Engineer: The target is an oxidoreductase from Alphaproteobacteria, possibly a single domain of it: MVDHLRQADDAVLINVTSGLAFVPMPKAATYSATKAAIHSYTVSLRKLLADQVEVIELAPPGVQTELTPGQSHREGYMPLYDFITESMAQFAQDPTPEEVLVENVKPLRHAEKDGSFDQKLEMIASR

The starting nanobody is: QVQLQESGGGLVQAGGSLRLSCAASGNISYYFYDGWYRQAPGKEREFVASIFLNVPPAYADSVKGRFTISRDNAKNTVYLQMNSLKPEDTAVYYCAVVPFDGGGYYGFYLYWGQGTQVTVSS

Predicted starting complex, target first:
Amino acid sequence: MVDHLRQADDAVLINVTSGLAFVPMPKAATYSATKAAIHSYTVSLRKLLADQVEVIELAPPGVQTELTPGQSHREGYMPLYDFITESMAQFAQDPTPEEVLVENVKPLRHAEKDGSFDQKLEMIASR
Amino acid sequence: QVQLQESGGGLVQAGGSLRLSCAASGNISYYFYDGWYRQAPGKEREFVASIFLNVPPAYADSVKGRFTISRDNAKNTVYLQMNSLKPEDTAVYYCAVVPFDGGGYYGFYLYWGQGTQVTVSS
């Protein structure tokens, strides 16, 4: 993986995490833990590849999509087109932000820094 | 591994047309996302057009009605047909693609072309 990426001058590696990497959903504990691990791995990869490949984390909120049964109509989920549009606007920036965050996910991503982690965890746990 | 080759740029008089191509190499059935972006001297790169799955193509307001994005799946190539060109369309045009790779936990690759110059003279 790493050697392959170092040969691609114009490639951007995008690792997909989730808002749940930062404030877990207890009913989806394994999924949340997996996304936290990908976040940690992405931080390491960015350091290892700093001058060779741009490494970007994309942390989605819940997103409505026809690709997953039942997910395209879930209440509280962001429409897929809106998610793609907002995300790609950030990928087009020079430089691209290290973390591509649509507004809908920022409350989870920043919860620990903002001191709202326990509050957000309680809210997600009640779902 | 995906490699992109943009072509079709050049010099054209205002009112003319050009067709840009972005051909992908590799064993890819199709792209999850295909997009065109452009960057004029001294400006930020801006969105031009995109195709995403079954969503209708999207266009920047400045090019609607004049530009058409399309894809030839047999050739793994995305096109930008640019009609009624204006001097304001002068820029380096970049294709951006996300290949469909069957999914995974980690993520995906976003590839950018090297750019092709479009110059529209008045």

How does it sit?

Analyst: All structures and binding changes here are computed, not measured. Numbering runs sequentially along each chain, with no antibody scheme.

The binder's CDR3 and adjoining framework lie along a target strand, with Tyr106, Phe108, Leu110 and Trp112 making backbone hydrogen bonds to target Val16, Ile14, Val12 and Asp10, respectively. Binder Tyr33, Tyr37, Phe52 and Ala58 cover a helical patch formed by target Leu80, Tyr81, Ile84, Met88 and Ala92.

Engineer: Would the Y106E and F108L mutant bind more weakly than the start, or more strongly?

Analyst: More weakly, by prediction. In the starting CDR3, Tyr106 rests on target Ile38, and Phe108 on target Ile14, Val16 and Leu58. Losing both rings may cost hydrophobic packing, but the mutant has no reliable pose to confirm that.

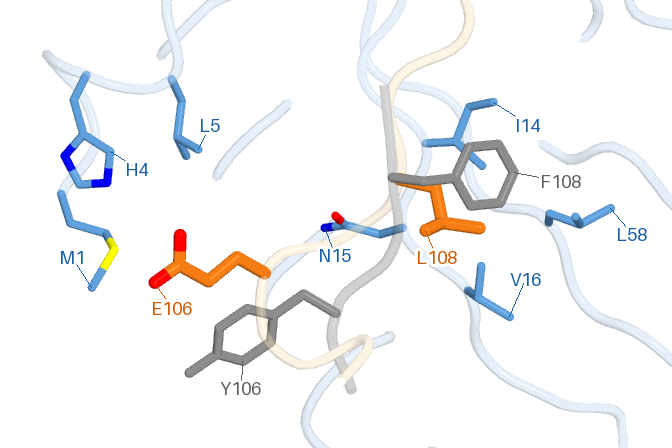
Y106E and F108L, with old side chains in gray, new ones in orange, and target residues including Ile14, Val16 and Leu58 in blue. Each close-up shows one of several predicted models, with close polar atoms joined by dashes; a bond that most other predictions lack is treated as absent in the text.

Engineer: Would V55I with A58V hurt the binder's grip?

Analyst: Yes, it is expected to weaken binding. In CDR2, Val55 has no lasting contact, while Ala58 lies against target Tyr81. Extra bulk might crowd that ring, though the mutant's placement is too uncertain to tell.

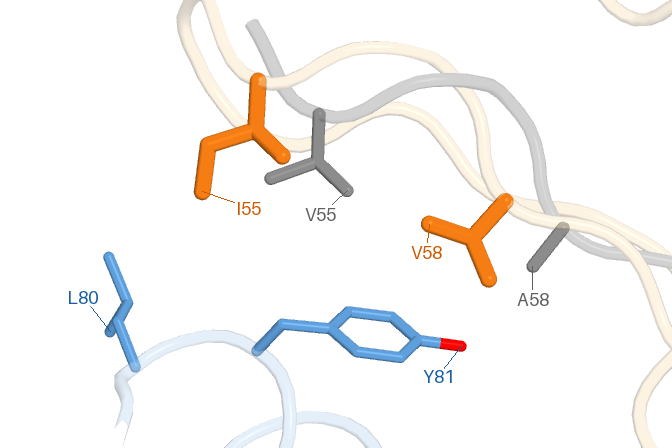
V55I and A58V with target Leu80 and Tyr81.

Engineer: What do F52I and V55R do to binding?

Analyst: They strengthen predicted binding, making this the best design so far. Binder Phe52 touches target Leu80 and Ile84, whereas Ile52 touches Tyr81 and Ile84. The long Arg55 side chain also reaches target Tyr81, as valine did not. Binder Ala58 loses that ring, and binder Phe32 gains target Ile84. CDR2 may fit the helix better, but neither substitution can be credited alone. Both carry forward.

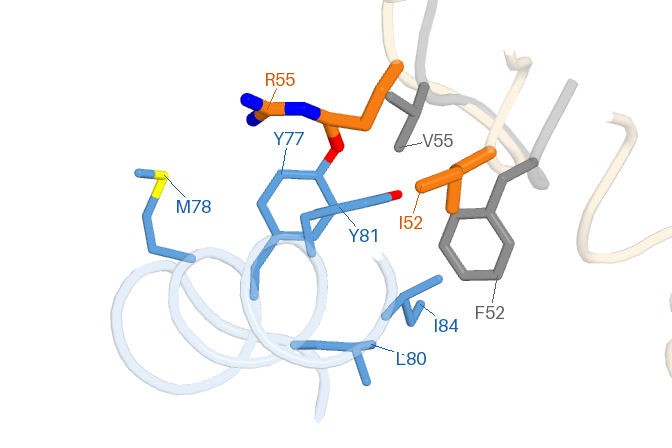
F52I and V55R with target Leu80, Tyr81 and Ile84.

Engineer: Can I add Y109H and Y111I without worrying about losing binding?

Analyst: No, predicted binding drops sharply. In CDR3, Tyr109 covers target Leu13 and Tyr111 covers target Ala11. The mutant cannot be placed with confidence, so I can only infer that the broad rings suit this nonpolar stretch better.

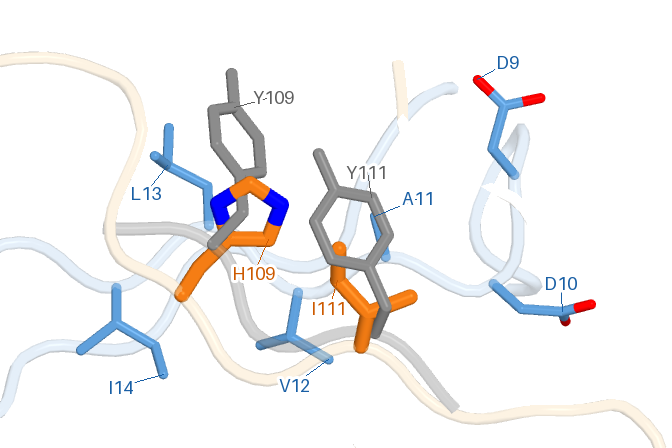
Y109H and Y111I laid onto the earlier design's pose, with target Ala11, Val12 and Leu13.

Engineer: Any binding penalty from I52R, R55S and Y106H?

Analyst: Yes, a large predicted one. These replace both binder side chains on target Tyr81, along with the ring that now meets target Ile38 and Tyr41. Arg52 would also bring a charge toward the target's hydrophobic Ile84. Any of these could matter, and no dependable pose separates them.

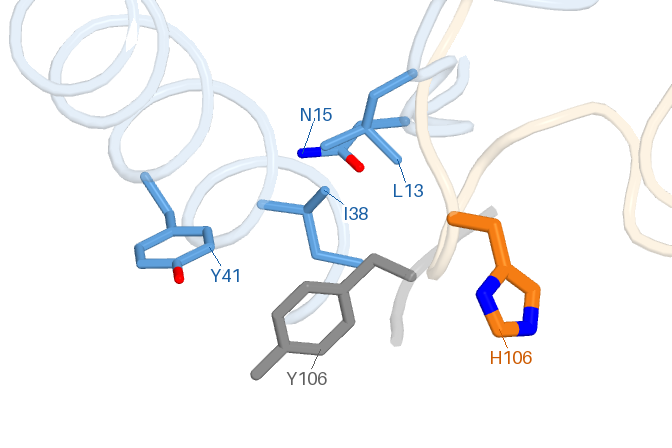
Y106H laid onto the earlier design's pose, with target Asn15, Ile38 and Tyr41.

Engineer: Is the Y33M and R55Y mutant going to bind worse?

Analyst: Yes, far worse in the model. Tyr33 in CDR1 leans on target Met88, and binder Arg55 on target Tyr81. Flexible methionine may be a poor stand-in for a flat ring, but the new contacts are unresolved and R55Y could contribute.

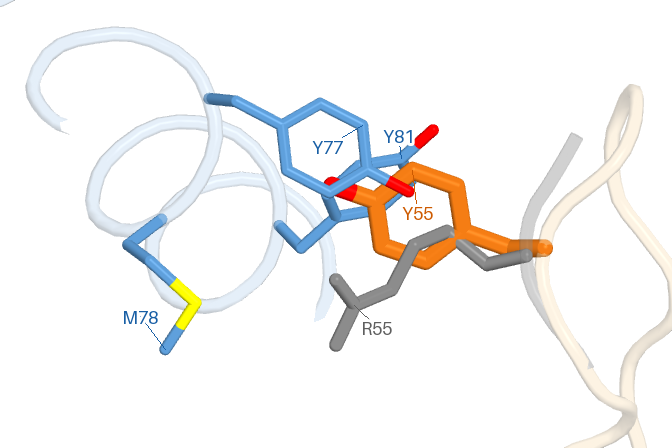
R55Y laid onto the earlier design's pose, with target Tyr77, Met78 and Tyr81.

Engineer: Would Y106D, G107Q and F108I make binding weaker than in the best design so far, or stronger?

Analyst: Much stronger, the prediction says, and all three carry forward. Binder Asp106 keeps the backbone bond to target Val16 and the contact with Ile38, and adds a salt bridge to target Lys35. Where binder Gly107 only grazed the strand, Gln107 lies against target Leu13 and hydrogen-bonds to Asn15. Binder Ile108 retains target Ile14 and Val16 but gives up Leu58.

Elsewhere, binder Ile52 gains target Thr85, and binder Leu53 gains Leu80 and Ile84, while binder Tyr37 and Leu110 lose packing with target Met88 and Ile14, respectively. The new polar pairings plausibly help, as may isoleucine's preference for strands. Since Y106E with F108L fares poorly, a negative charge at 106 does not guarantee a gain.

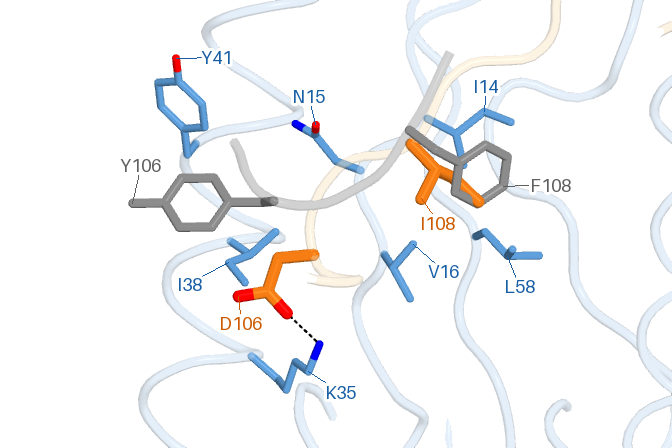
Y106D and F108I with target Ile14, Val16, Lys35 and Ile38.

Engineer: Would D106G, Y109L and L110G hurt the grip?

Analyst: Yes, they are predicted to weaken it greatly. The glycines remove the side chain paired with target Lys35 and the leucine nestled against target Val12, Met88 and Phe91. They may also loosen the CDR3 backbone. Y109L replaces the ring on target Leu5 and Leu13. No trustworthy pose shows which loss matters most.

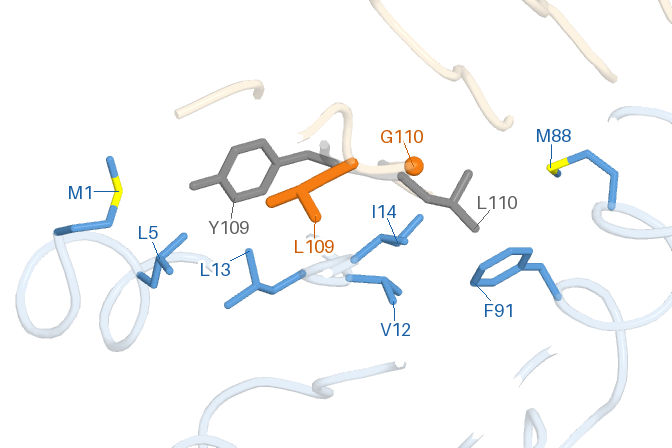
Y109L and L110G laid onto the earlier design's pose, with target Leu5, Leu13, Met88 and Phe91.

Engineer: What do Y33F and D34E do to binding?

Analyst: They strengthen it in the model, and this becomes the best design so far. In CDR1, Tyr33 at this stage contacts only target Met88, while Phe33 reaches Ile84 too. Dropping the hydroxyl may suit that greasy surface. Neither Asp34 nor Glu34 of the binder holds a steady contact, though an indirect effect is possible.

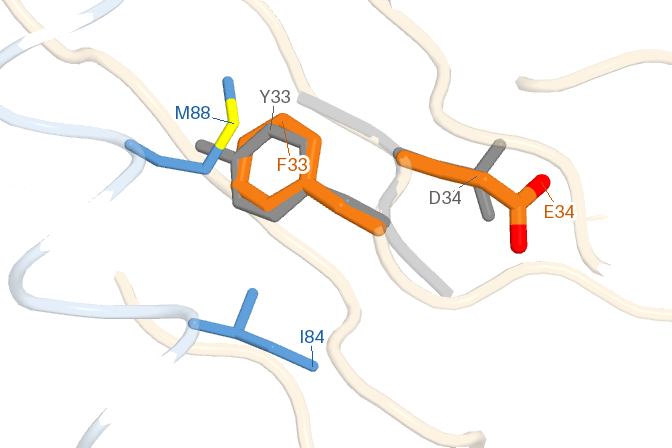
Y33F and D34E with target Ile84 and Met88.

Engineer: Can I order Y30S, A58N and V98L together without losing binding?

Analyst: Yes, predicted binding holds steady, though without a gain they are not kept. Binder position 30 has no stable contact either way. Binder Asn58 turns a glancing contact with target Tyr81 into a hydrogen bond. In CDR3, Leu98 brushes target Ile14 as well as Met88, while Leu110 loses its packing against target Val12. These small changes may cancel.

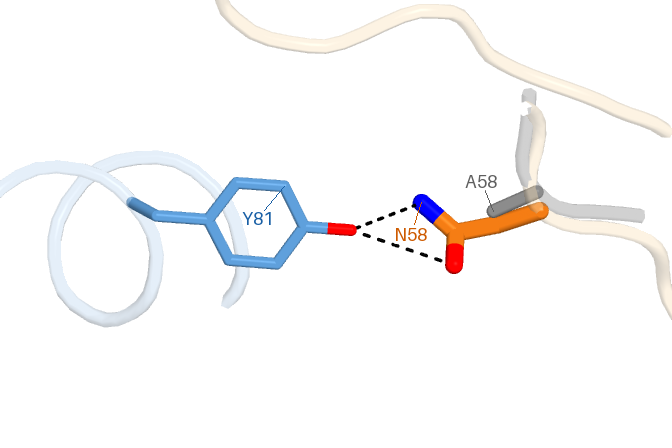
A58N with target Tyr81.

Engineer: Any penalty from just A58N and V98L?

Analyst: None predicted, and no bonus either, so the best design so far stands. The same hydrogen bond appears and the same packing goes, suggesting that Y30S makes little difference.

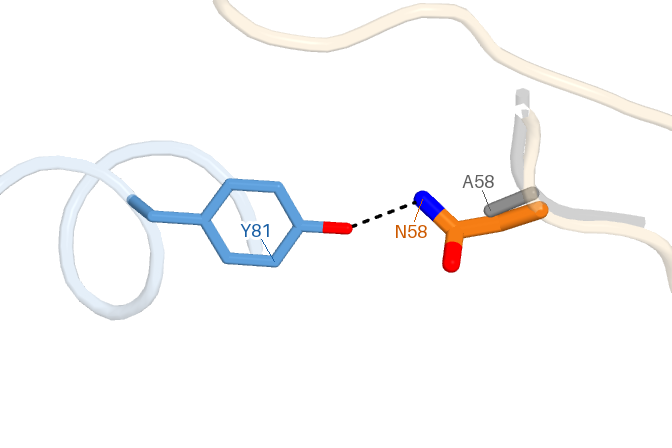
A58N shown beside target Tyr81.

Engineer: Is the F33V, L53W and Y109M mutant going to bind worse?

Analyst: Yes, it is computed to be far worse. Binder Val33 only skims target Ile84 and Met88, which phenylalanine covered. Binder Trp53 loses leucine's hold on target Leu80 and Ile84, and binder Phe32 leaves Ile84 too. Binder Met109 keeps target Leu13 but trades Leu5 for Ala11 and Val12. Binder Ala58 gains packing with target Tyr81, and binder Gln114 a hydrogen bond to target Asp10, but these apparently cannot offset the losses around Ile84.

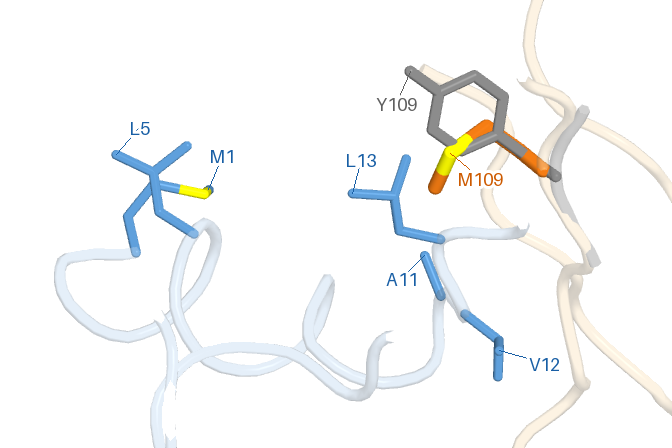
Y109M with target Leu5, Ala11, Val12 and Leu13.

Engineer: Would A58N with Y105P bind more weakly than the best design so far, or more strongly?

Analyst: More weakly, according to the model. Binder Asn58 again hydrogen-bonds to target Tyr81, while Pro105 loses tyrosine's faint contact with target Val16. Proline might constrain CDR3, but the contacts alone do not explain the drop.

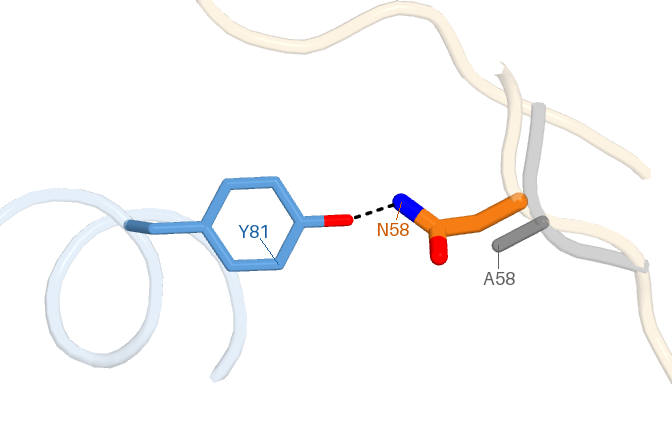
A58N and the target's Tyr81.

Engineer: Would V98L with Y105P hurt the grip?

Analyst: No, binding is expected to hold steady, and the pair is not kept. Binder position 98 shifts its light touch from target Met88 to Ile14, and binder Leu110 again loses packing with target Val12. Binder Pro105 grazes target Val16 as tyrosine does, so proline seems tolerable in some combinations.

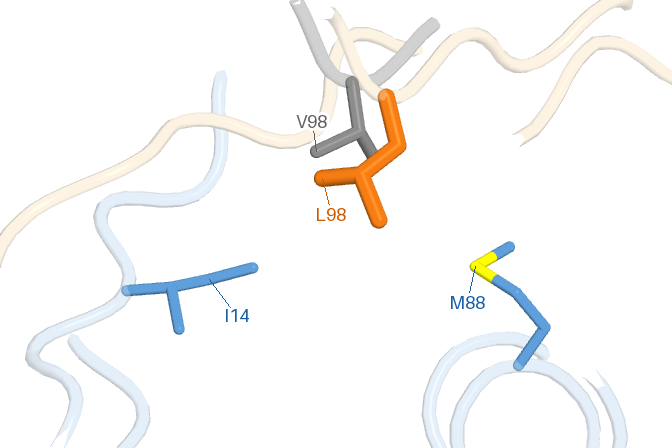
V98L with target Ile14 and Met88.

Engineer: What do L53R, R55Y and Y105P do to binding?

Analyst: They weaken predicted binding. Binder Arg53 gives up leucine's contacts with target Leu80 and Ile84, and binder Phe32 also loses Ile84. Binder Tyr55 still meets target Tyr81, and position 105 still brushes target Val16. That points to the charged replacement for Leu53, although no mutant isolates it.

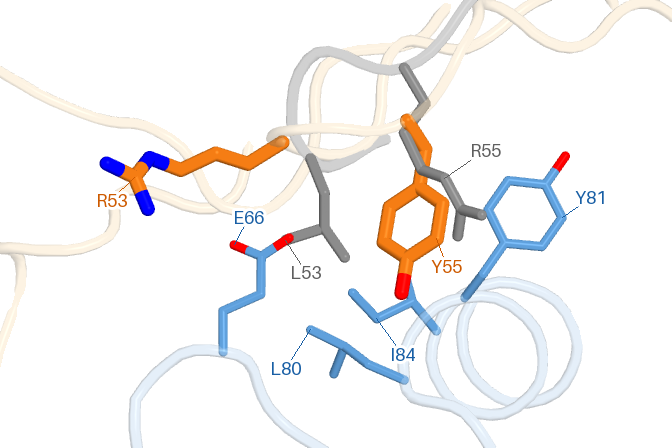
L53R and R55Y with target Leu80, Tyr81 and Ile84.

Engineer: Which design comes out best overall?

Analyst: The one carrying Y33F, D34E, F52I, V55R, Y106D, G107Q and F108I. It has a confidently modelled interface and is predicted to bind far better than the start: QVQLQESGGGLVQAGGSLRLSCAASGNISYYFFEGWYRQAPGKEREFVASIILNRPPAYADSVKGRFTISRDNAKNTVYLQMNSLKPEDTAVYYCAVVPFDGGGYDQIYLYWGQGTQVTVSS

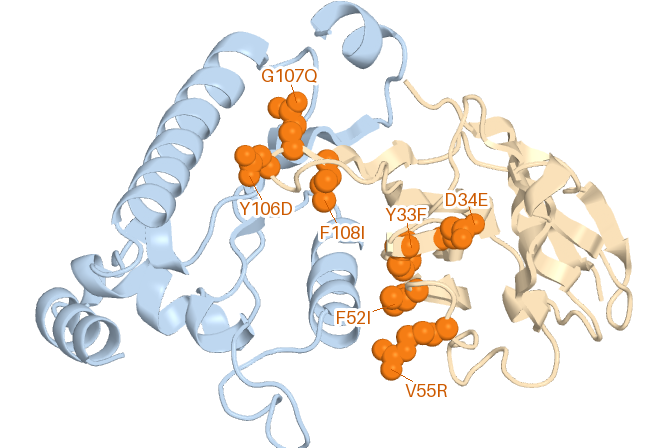
The whole final complex, with the target pale blue, the binder pale orange, and side chains that differ from the start as orange spheres.

Engineer: What does this target want from a binder?

Analyst: The predictions favor backbone pairing along the target strand through binder positions 106, 108, 110 and 112. They favor Asp106 facing target Lys35, Gln107 facing target Asn15 and a branched Ile108, taken as a set. Binder Tyr109, Leu110 and Tyr111 supply rings and hydrophobic bulk for the surrounding nonpolar surface.

On the helix, they favor binder Phe32, Phe33, Ile52 and Leu53 clustered around target Ile84, with a side chain at binder position 55 long enough to reach target Tyr81.

Judging from combined substitutions, they disfavor losing the rings at binder positions 33, 109 and 111, arginine at 52 or 53, tryptophan at 53, and glycine at 106 or 110. An added hydrogen bond, like that from binder Asn58, need not improve predicted binding.